Engineer: The target is a PemK-like protein from Eubacteriales: MKQIIRGDVIYVDLGQHPKTSIQSGVRPCVVVSNNKNNKYSNTLSVCPCTSRVPKKKIITHILVTPKDVKGYFEEESLLLVEQITVVAKKKIISKVGHIPETSEVMKKVNDAIIKQLGVDM

The starting binder is: DDEFIERFYRVYEAAVEVFQEIMELAREIIRSGGSPEELRRLEIMFRIGLRIVRRLVEMLEEARRQ

Backbone model:
Amino acid sequence: MKQIIRGDVIYVDLGQHPKTSIQSGVRPCVVVSNNKNNKYSNTLSVCPCTSRVPKKKIITHILVTPKDVKGYFEEESLLLVEQITVVAKKKIISKVGHIPETSEVMKKVNDAIIKQLGVDM
Amino acid sequence: DDEFIERFYRVYEAAVEVFQEIMELAREIIRSGGSPEELRRLEIMFRIGLRIVRRLVEMLEEARRQ
Repeated sequence: MKQIIRGDVIYVDLGQHPKTSIQSGVRPCVVVSNNKNNKYSNTLSVCPCTSRVPKKKIITHILVTPKDVKGYFEEESLLLVEQITVVAKKKIISKVGHIPETSEVMKKVNDAIIKQLGVDM
Repeated sequence: DDEFIERFYRVYEAAVEVFQEIMELAREIIRSGGSPEELRRLEIMFRIGLRIVRRLVEMLEEARRQ
């Protein structure tokens, strides 16, 4: 597998999280860890995508469309930045696309990470 | 239409990479007798690859109508 970099769209097996709102199963995720980590660590930080329409939009839900992704993206989805998590590289099924770091999507992702993690408080 | 061709090529590239990884995993399974987890992973990779191939066809159909 090619080197994974920030903004890559990968399919990851997230495991099962029954009776929670945490995303489960094999699904597309966006890599948000820095590229030094992505090169040298056995783990990545990712945010999962969902195509389900939420009942309430929150600030950490970022819209991603196939046009935003270089490569493959199945359908318009929400990137759930509040569900940022660590995954082992061995759980990566495939890399299918890339969202450029300079894109509007990744700018919104960066702002949402700061807000989710309380960095700018 | 250079923008369409570039977009199509990027999706095609994603499919090529997935199928190359499928072949690598299949070779490991053949050589060493794959675990149930490796076989499940292979099946999932095939499904992703086929979705990407379907997208390539859909993109050509969409372009033809325009």

Analyst: All structures and outcomes here are computed predictions, not laboratory measurements.

Engineer: The first round is R55S. Binder R55, on helix 2, rests against target Y72 and E74 and hydrogen-bonds to the backbone of F73 and E74. Is the variant at least as good as our baseline, the starting design?

Analyst: Yes, it is predicted to match it, so the baseline stays. S55 keeps only the Y72 contact. Binder R7 gains a hydrogen bond to the target's P66 backbone and binder V11 meets Y72, which may compensate.

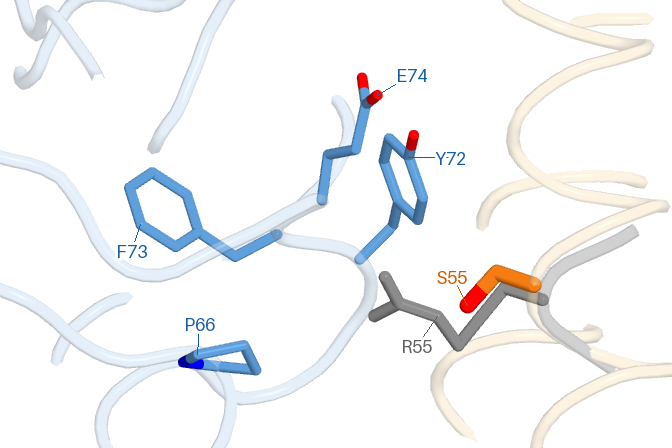
R55S with target P66, Y72, F73 and E74, showing the old side chain in gray, the new in orange and target residues in blue. The close-ups each come from a single predicted structure, whose polar contacts are dashed; only those that persist from model to model count as bonds in the text.

Engineer: Binder E21, on helix 1, touches target M1. Should E21S bind worse than the baseline?

Analyst: No, predicted binding is about the same, and it isn't kept. S21 has no lasting contact, while binder M45 settles against target I93. The M1 contact looks dispensable.

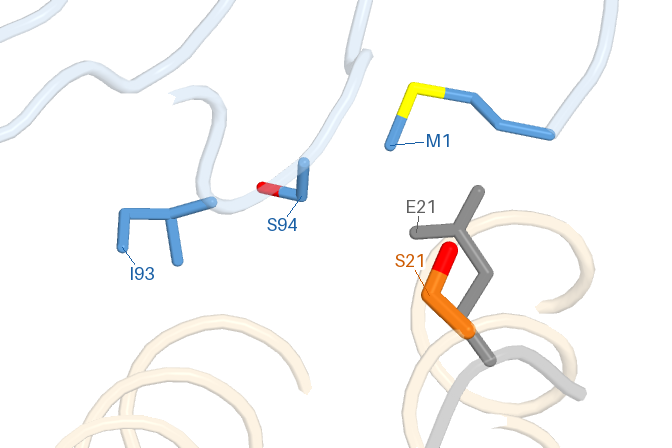
E21S with target M1, I93 and S94.

Engineer: On helix 2, binder M45 grazes target I93, and binder I52 leans on target Y72. Tell me if M45K/I52V compromises binding.

Analyst: No, modelled binding is intact, and the baseline stands. K45 hydrogen-bonds to the I93 backbone, V52 still reaches Y72, and binder E21 bonds to target S94. The added bonds bring no evident net gain.

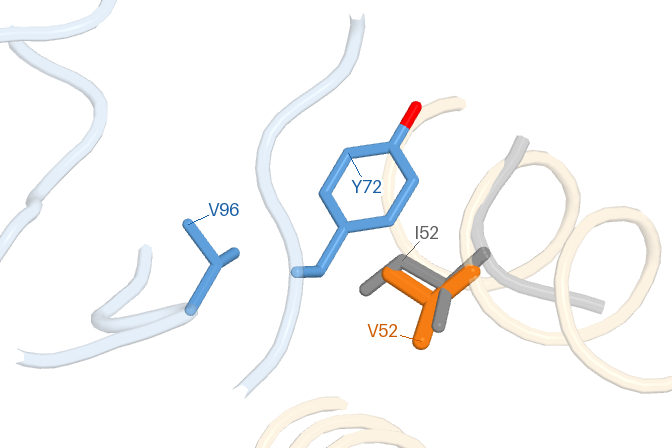
I52V with target Y72 and V96.

Engineer: Binder V18, on helix 1, brushes target S94, K95 and V96, while binder R55 holds the target's Y72 to E74 loop. Assess whether V18S/R55L damages binding.

Analyst: It does; predicted binding suffers, so the pair is dropped. S18 makes no stable contact, and L55 retains only Y72. Serine at 55 lost the same contacts harmlessly, so the cost may come from making position 18 polar or from leucine itself.

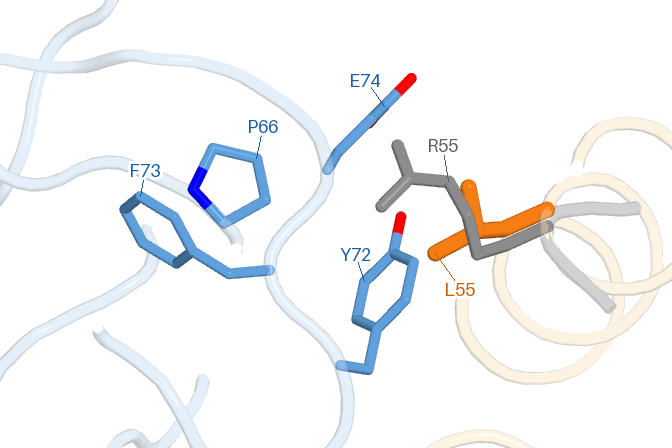
R55L with target P66, Y72, F73 and E74.

Engineer: Now I52V alone shortens a binder side chain lying against target Y72. I need something at least as good as the baseline. Does it clear that bar?

Analyst: Yes, it matches the baseline in the prediction, without replacing it. Valine preserves the Y72 contact, so isoleucine's extra carbon seems unnecessary.

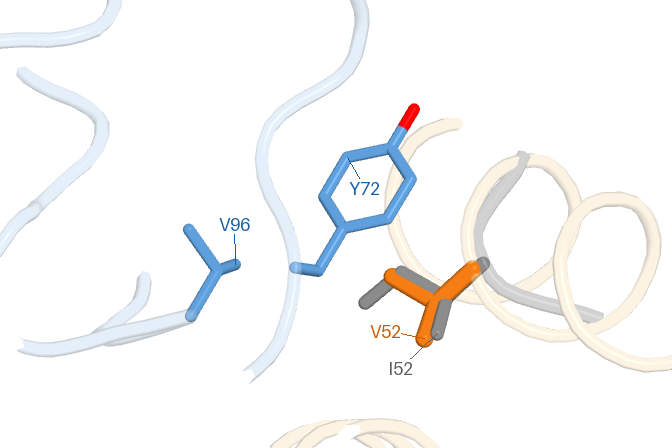
I52V with target Y72 and V96.

Engineer: Binder R10, on helix 1, only skims target K70 and G71. Should we expect weaker binding from R10D?

Analyst: No, it is predicted to bind better and becomes the baseline. D10 lies against K70 and forms a salt bridge, and binder R7 bonds to the target's P66 backbone. Replacing a positive charge with a negative one beside lysine probably turns repulsion into attraction.

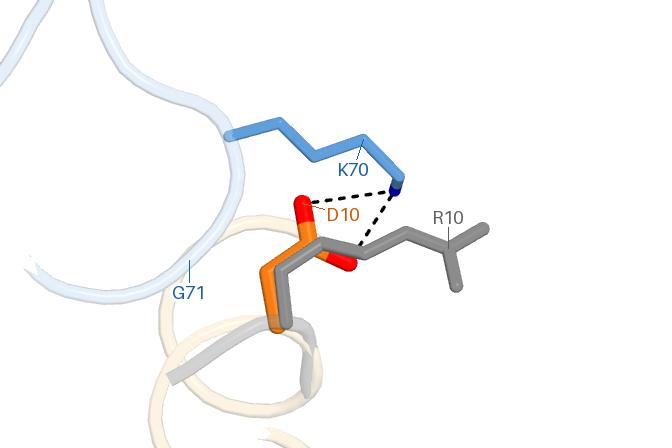
R10D with target K70 and G71.

Engineer: Next is V11E/A14Y/I48T/R51Y. Binder V11 grazes target G71 and Y72, and binder A14 meets target V96. On helix 2, I48 contacts target Y11, and R51 forms a salt bridge with target E74. Does this compromise binding?

Analyst: Yes, predicted binding is severely compromised, and the set is discarded. The binder cannot be placed reliably, so its contacts are unknown. Adding charge, bulk and polarity to a nonpolar face while removing a salt bridge could explain it, but no substitution can be singled out.

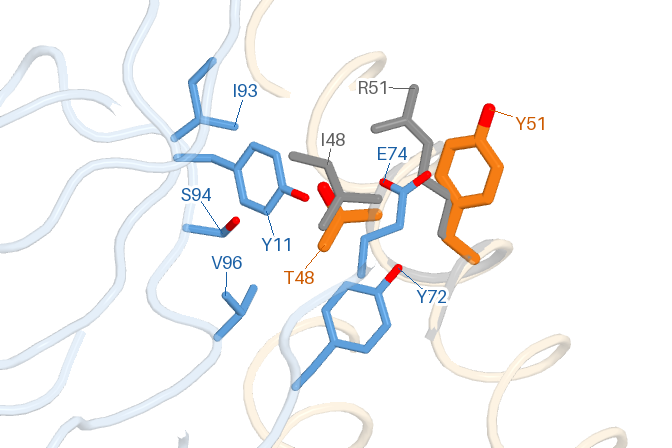
R51Y and I48T laid onto the earlier design's pose, with target Y11, Y72, E74, I93, S94 and V96.

Engineer: Binder A14, I44 and I48 contact target V96, V26 and Y11 respectively, and binder M45 brushes target I93. Assess whether A14V/I44L/M45K/I48L damages binding.

Analyst: It doesn't; modelled binding improves, and all four enter the baseline. V14 adds target G71 and Y72 to its contacts, L44 adds I93, L48 adds V96, and K45 hydrogen-bonds to the I93 backbone. Binder V11 gains target Y72, binder E21 trades target M1 for a bond to S94, and binder R41 loses its packing against I93.

The nonpolar side chains probably fit the target's strands more fully, though the credit belongs to the set.

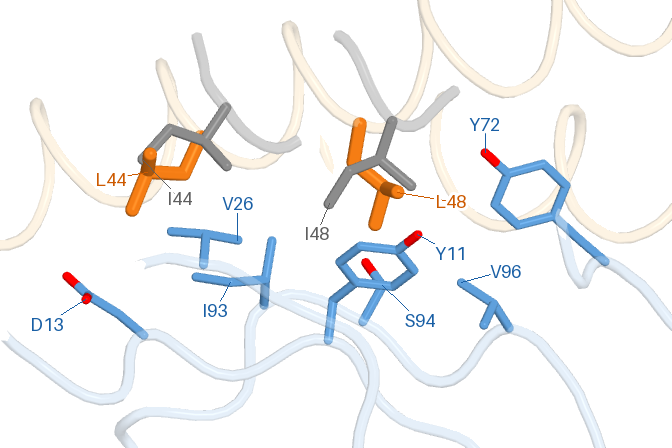
I48L and I44L with target Y11, D13, V26, Y72, I93, S94 and V96.

Engineer: In this baseline, binder E17 on helix 1 hardly reaches target K2, and binder R55 rests on target Y72. Is E17D/R55H at least as good?

Analyst: Yes, it is predicted to surpass the baseline and takes its place. D17 forms a salt bridge with K2, and H55 contacts target Y72 and E74. Binder L48 shifts from target V96 to I93, binder R51 bonds to Y72, and binder E58 ends up near the like-charged E74. The shorter acid and compact ring may both fit better, but neither is tried alone.

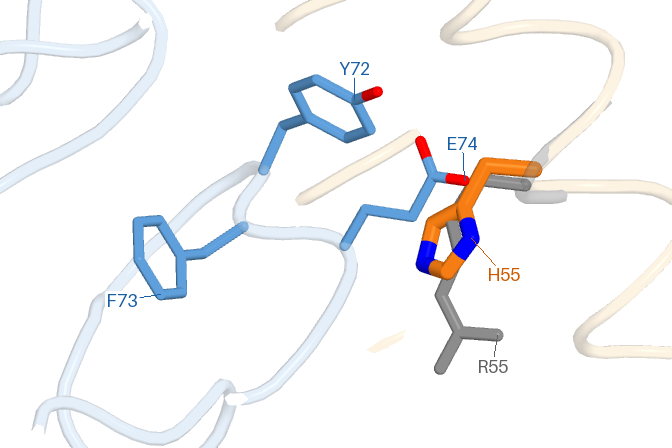
R55H with target Y72, F73 and E74.

Engineer: Binder R7, on helix 1, now just grazes target P66. Should R7E bind worse?

Analyst: No, it is expected to bind about the same, and it isn't carried forward. Binder E7 and E3 both form salt bridges with target K67. Such pairs may gain little if they remain exposed to water.

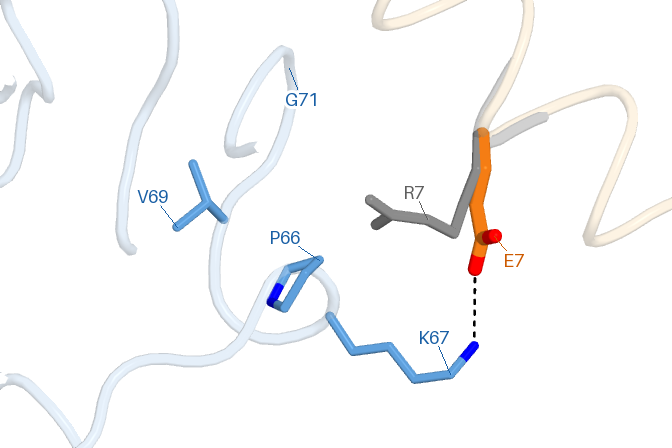
R7E with target P66, K67, V69 and G71.

Engineer: This round is R7Y/V11W/K45Y/L48Y. Binder R7 skims target P66, binder V11 touches target Y72, binder K45 bonds to target I93 and S94, and binder L48 sits against target Y11 and I93. Tell me if binding is compromised.

Analyst: Yes, drastically in the prediction, so the baseline stays. No dependable bound arrangement emerges. Large aromatic rings may overcrowd a closely fitted face, and lysine's bonding group is gone, but the individual effects can't be separated.

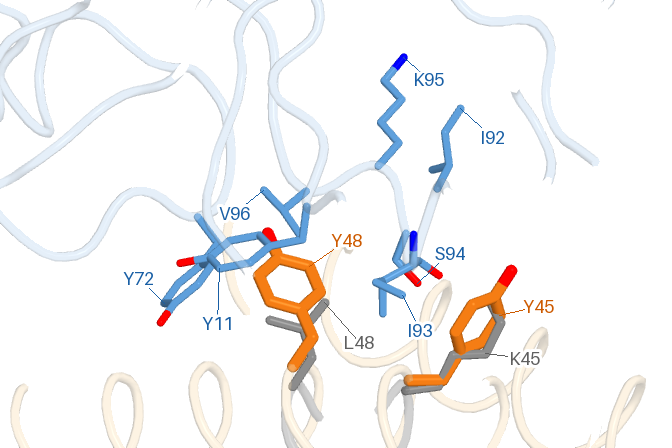
L48Y and K45Y laid onto the earlier design's pose, with target Y11, Y72, I92, I93, S94, K95 and V96.

Engineer: Binder R7 still brushes target P66, and E58, on binder helix 2, sits near the negative target E74. Assess whether R7D/E58R damages binding.

Analyst: It doesn't; computed binding is stable, and the baseline is unchanged. D7 has no persistent contact, R58 forms a salt bridge with E74, and binder L48 regains target V96. The contacts don't explain why the better charge pairing brings no gain.

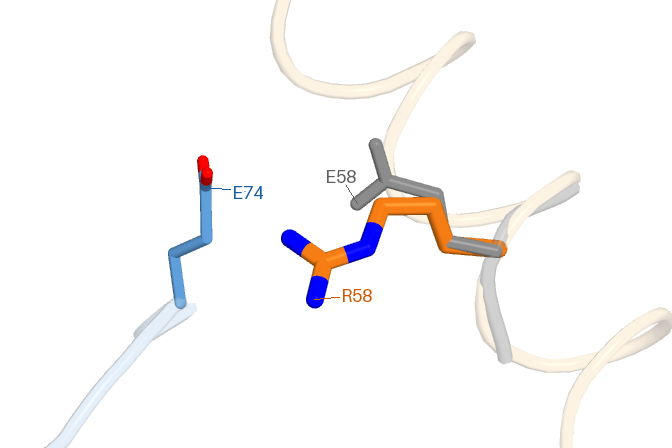
E58R with target E74.

Engineer: Binder H55 lies against target Y72 and E74. Does H55F measure up to the baseline?

Analyst: Yes, the prediction puts them level, so histidine stays. F55 keeps both contacts, while binder R7 meets target P66 and bonds to the backbone of target V69 and F73. Histidine's polar nitrogens appear inessential here.

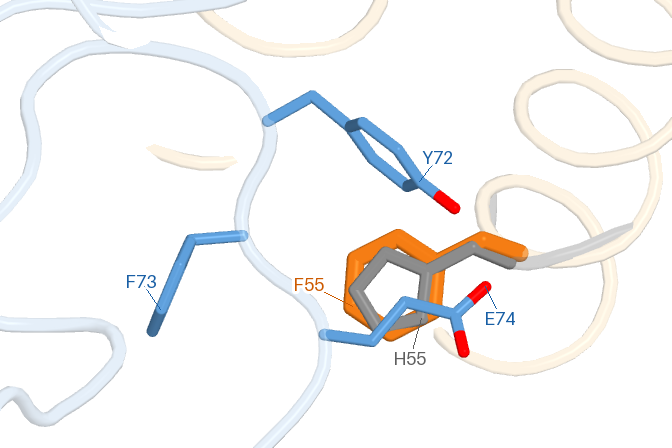
H55F with target Y72, F73 and E74.

Engineer: Binder V14 nestles among target G71, Y72 and V96, and binder H55 contacts target Y72 and E74. Should V14E/H55L bind worse?

Analyst: Yes, it is predicted to bind far worse and is rejected. E14 keeps valine's neighbours, but L55 loses E74. Binder R51 loses its Y72 bond, binder L48 slides from target I93 to V96, and binder E58 parts from E74. Burying a charge in a nonpolar patch is a likely cost, though leucine at 55 also appeared in an earlier losing pair and may contribute.

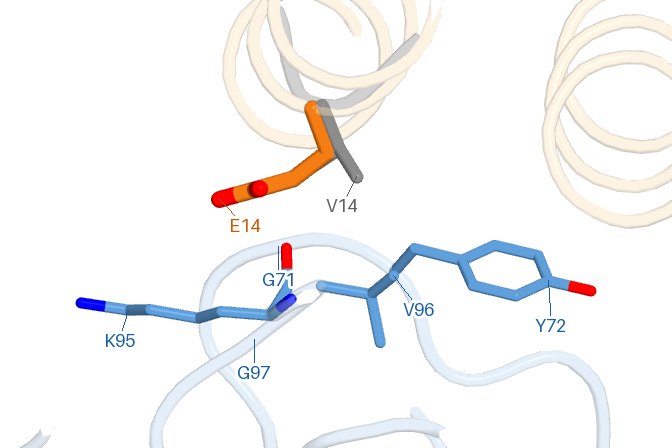
V14E with target G71, Y72, K95, V96 and G97.

Engineer: Binder D10, D17 and R51 form salt bridges with target K2, K70 and E74: D10 with K70, D17 with K2 and R51 with E74. R51 also bonds to target Y72, and binder H55 touches Y72 and E74. Tell me if D10L/D17N/R51Q/H55F compromises binding.

Analyst: No, predicted binding holds steady, and we keep the baseline. L10 only grazes target G71, and N17 target S94 and K95. Q51 hydrogen-bonds to target Y11 and Y72, and F55 keeps histidine's contacts. Those salt bridges seem replaceable, perhaps because glutamine compensates. The earlier gain at position 10 may also owe something to simply removing arginine.

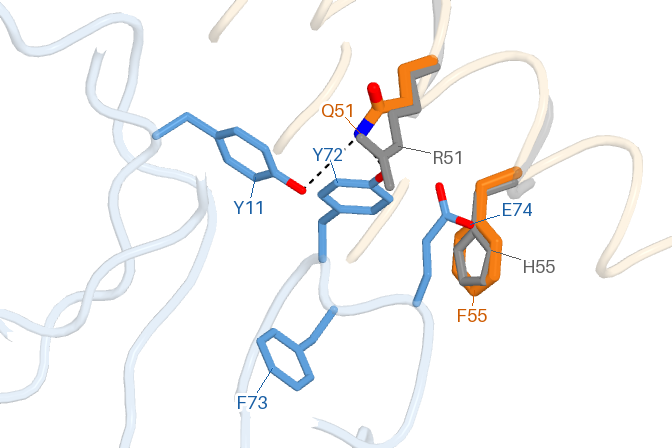
R51Q and H55F with target Y11, Y72, F73 and E74.

Engineer: Binder D10 pairs with target K70, and binder I52 rests on target Y72. Assess whether D10P/I52R damages binding.

Analyst: It does; modelled binding suffers greatly, and neither is kept. P10 has no lasting contact, while R52 touches target Y72 and V96. Binder V11 and V14 both lose Y72, and V14 also loses target G71, although binder E37 gains a salt bridge with target K91. Proline may distort helix 1, and arginine may crowd the nonpolar patch; either could be responsible.

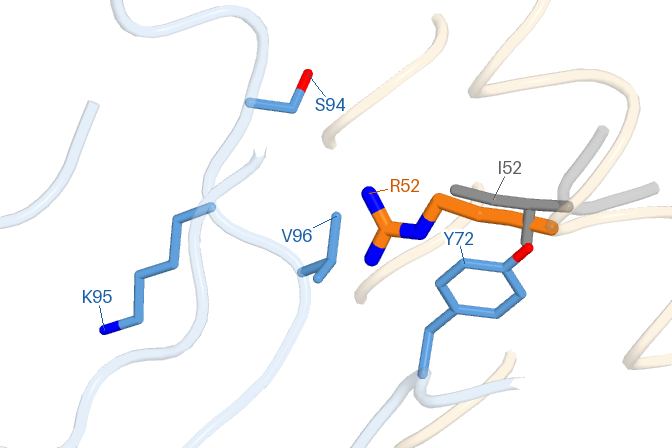
I52R with target Y72, S94, K95 and V96.

Engineer: Which design comes out best overall?

Analyst: The one carrying R10D/A14V/E17D/I44L/M45K/I48L/R55H. It has a confidently modelled interface and is predicted to bind far better than the start: DDEFIERFYDVYEVAVDVFQEIMELAREIIRSGGSPEELRRLELKFRLGLRIVRHLVEMLEEARRQ

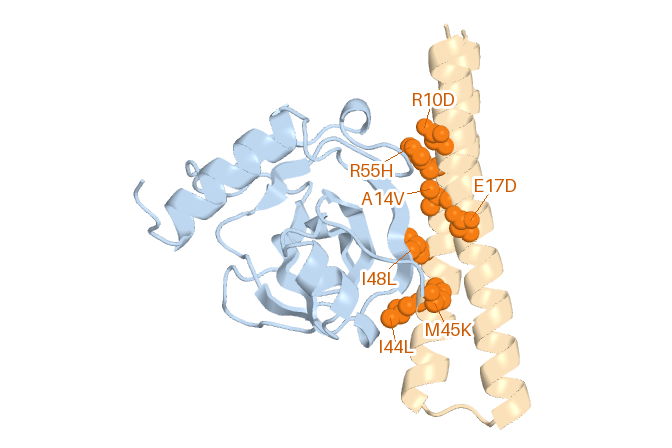
The whole final complex, with the target pale blue, the binder pale orange and side chains that differ from the start as orange spheres.

Engineer: What does this target want from a binder?

Analyst: The predictions favor a core of medium-sized nonpolar side chains. Binder V11, V14 and isoleucine or valine at 52 gather around target Y72, with V14 also reaching target V96. Binder L44 and L48 cover target Y11, V26 and I93. Alongside them, binder R41 and K45 donate hydrogen bonds to the target backbone at I92 and I93, and binder E21 bonds to target S94.

Around that core, they favor aspartate over arginine at binder position 10, near target K70. Aspartate at binder 17, a hydrogen-bonding side chain at 51 and histidine or phenylalanine at 55 also suit the models, although extra salt bridges don't reliably help.

They argue against charges or large aromatics in the core, proline within helix 1, and serine at 18 together with leucine at 55. Each of those warnings comes from combined substitutions, so the blame on any single one remains an inference.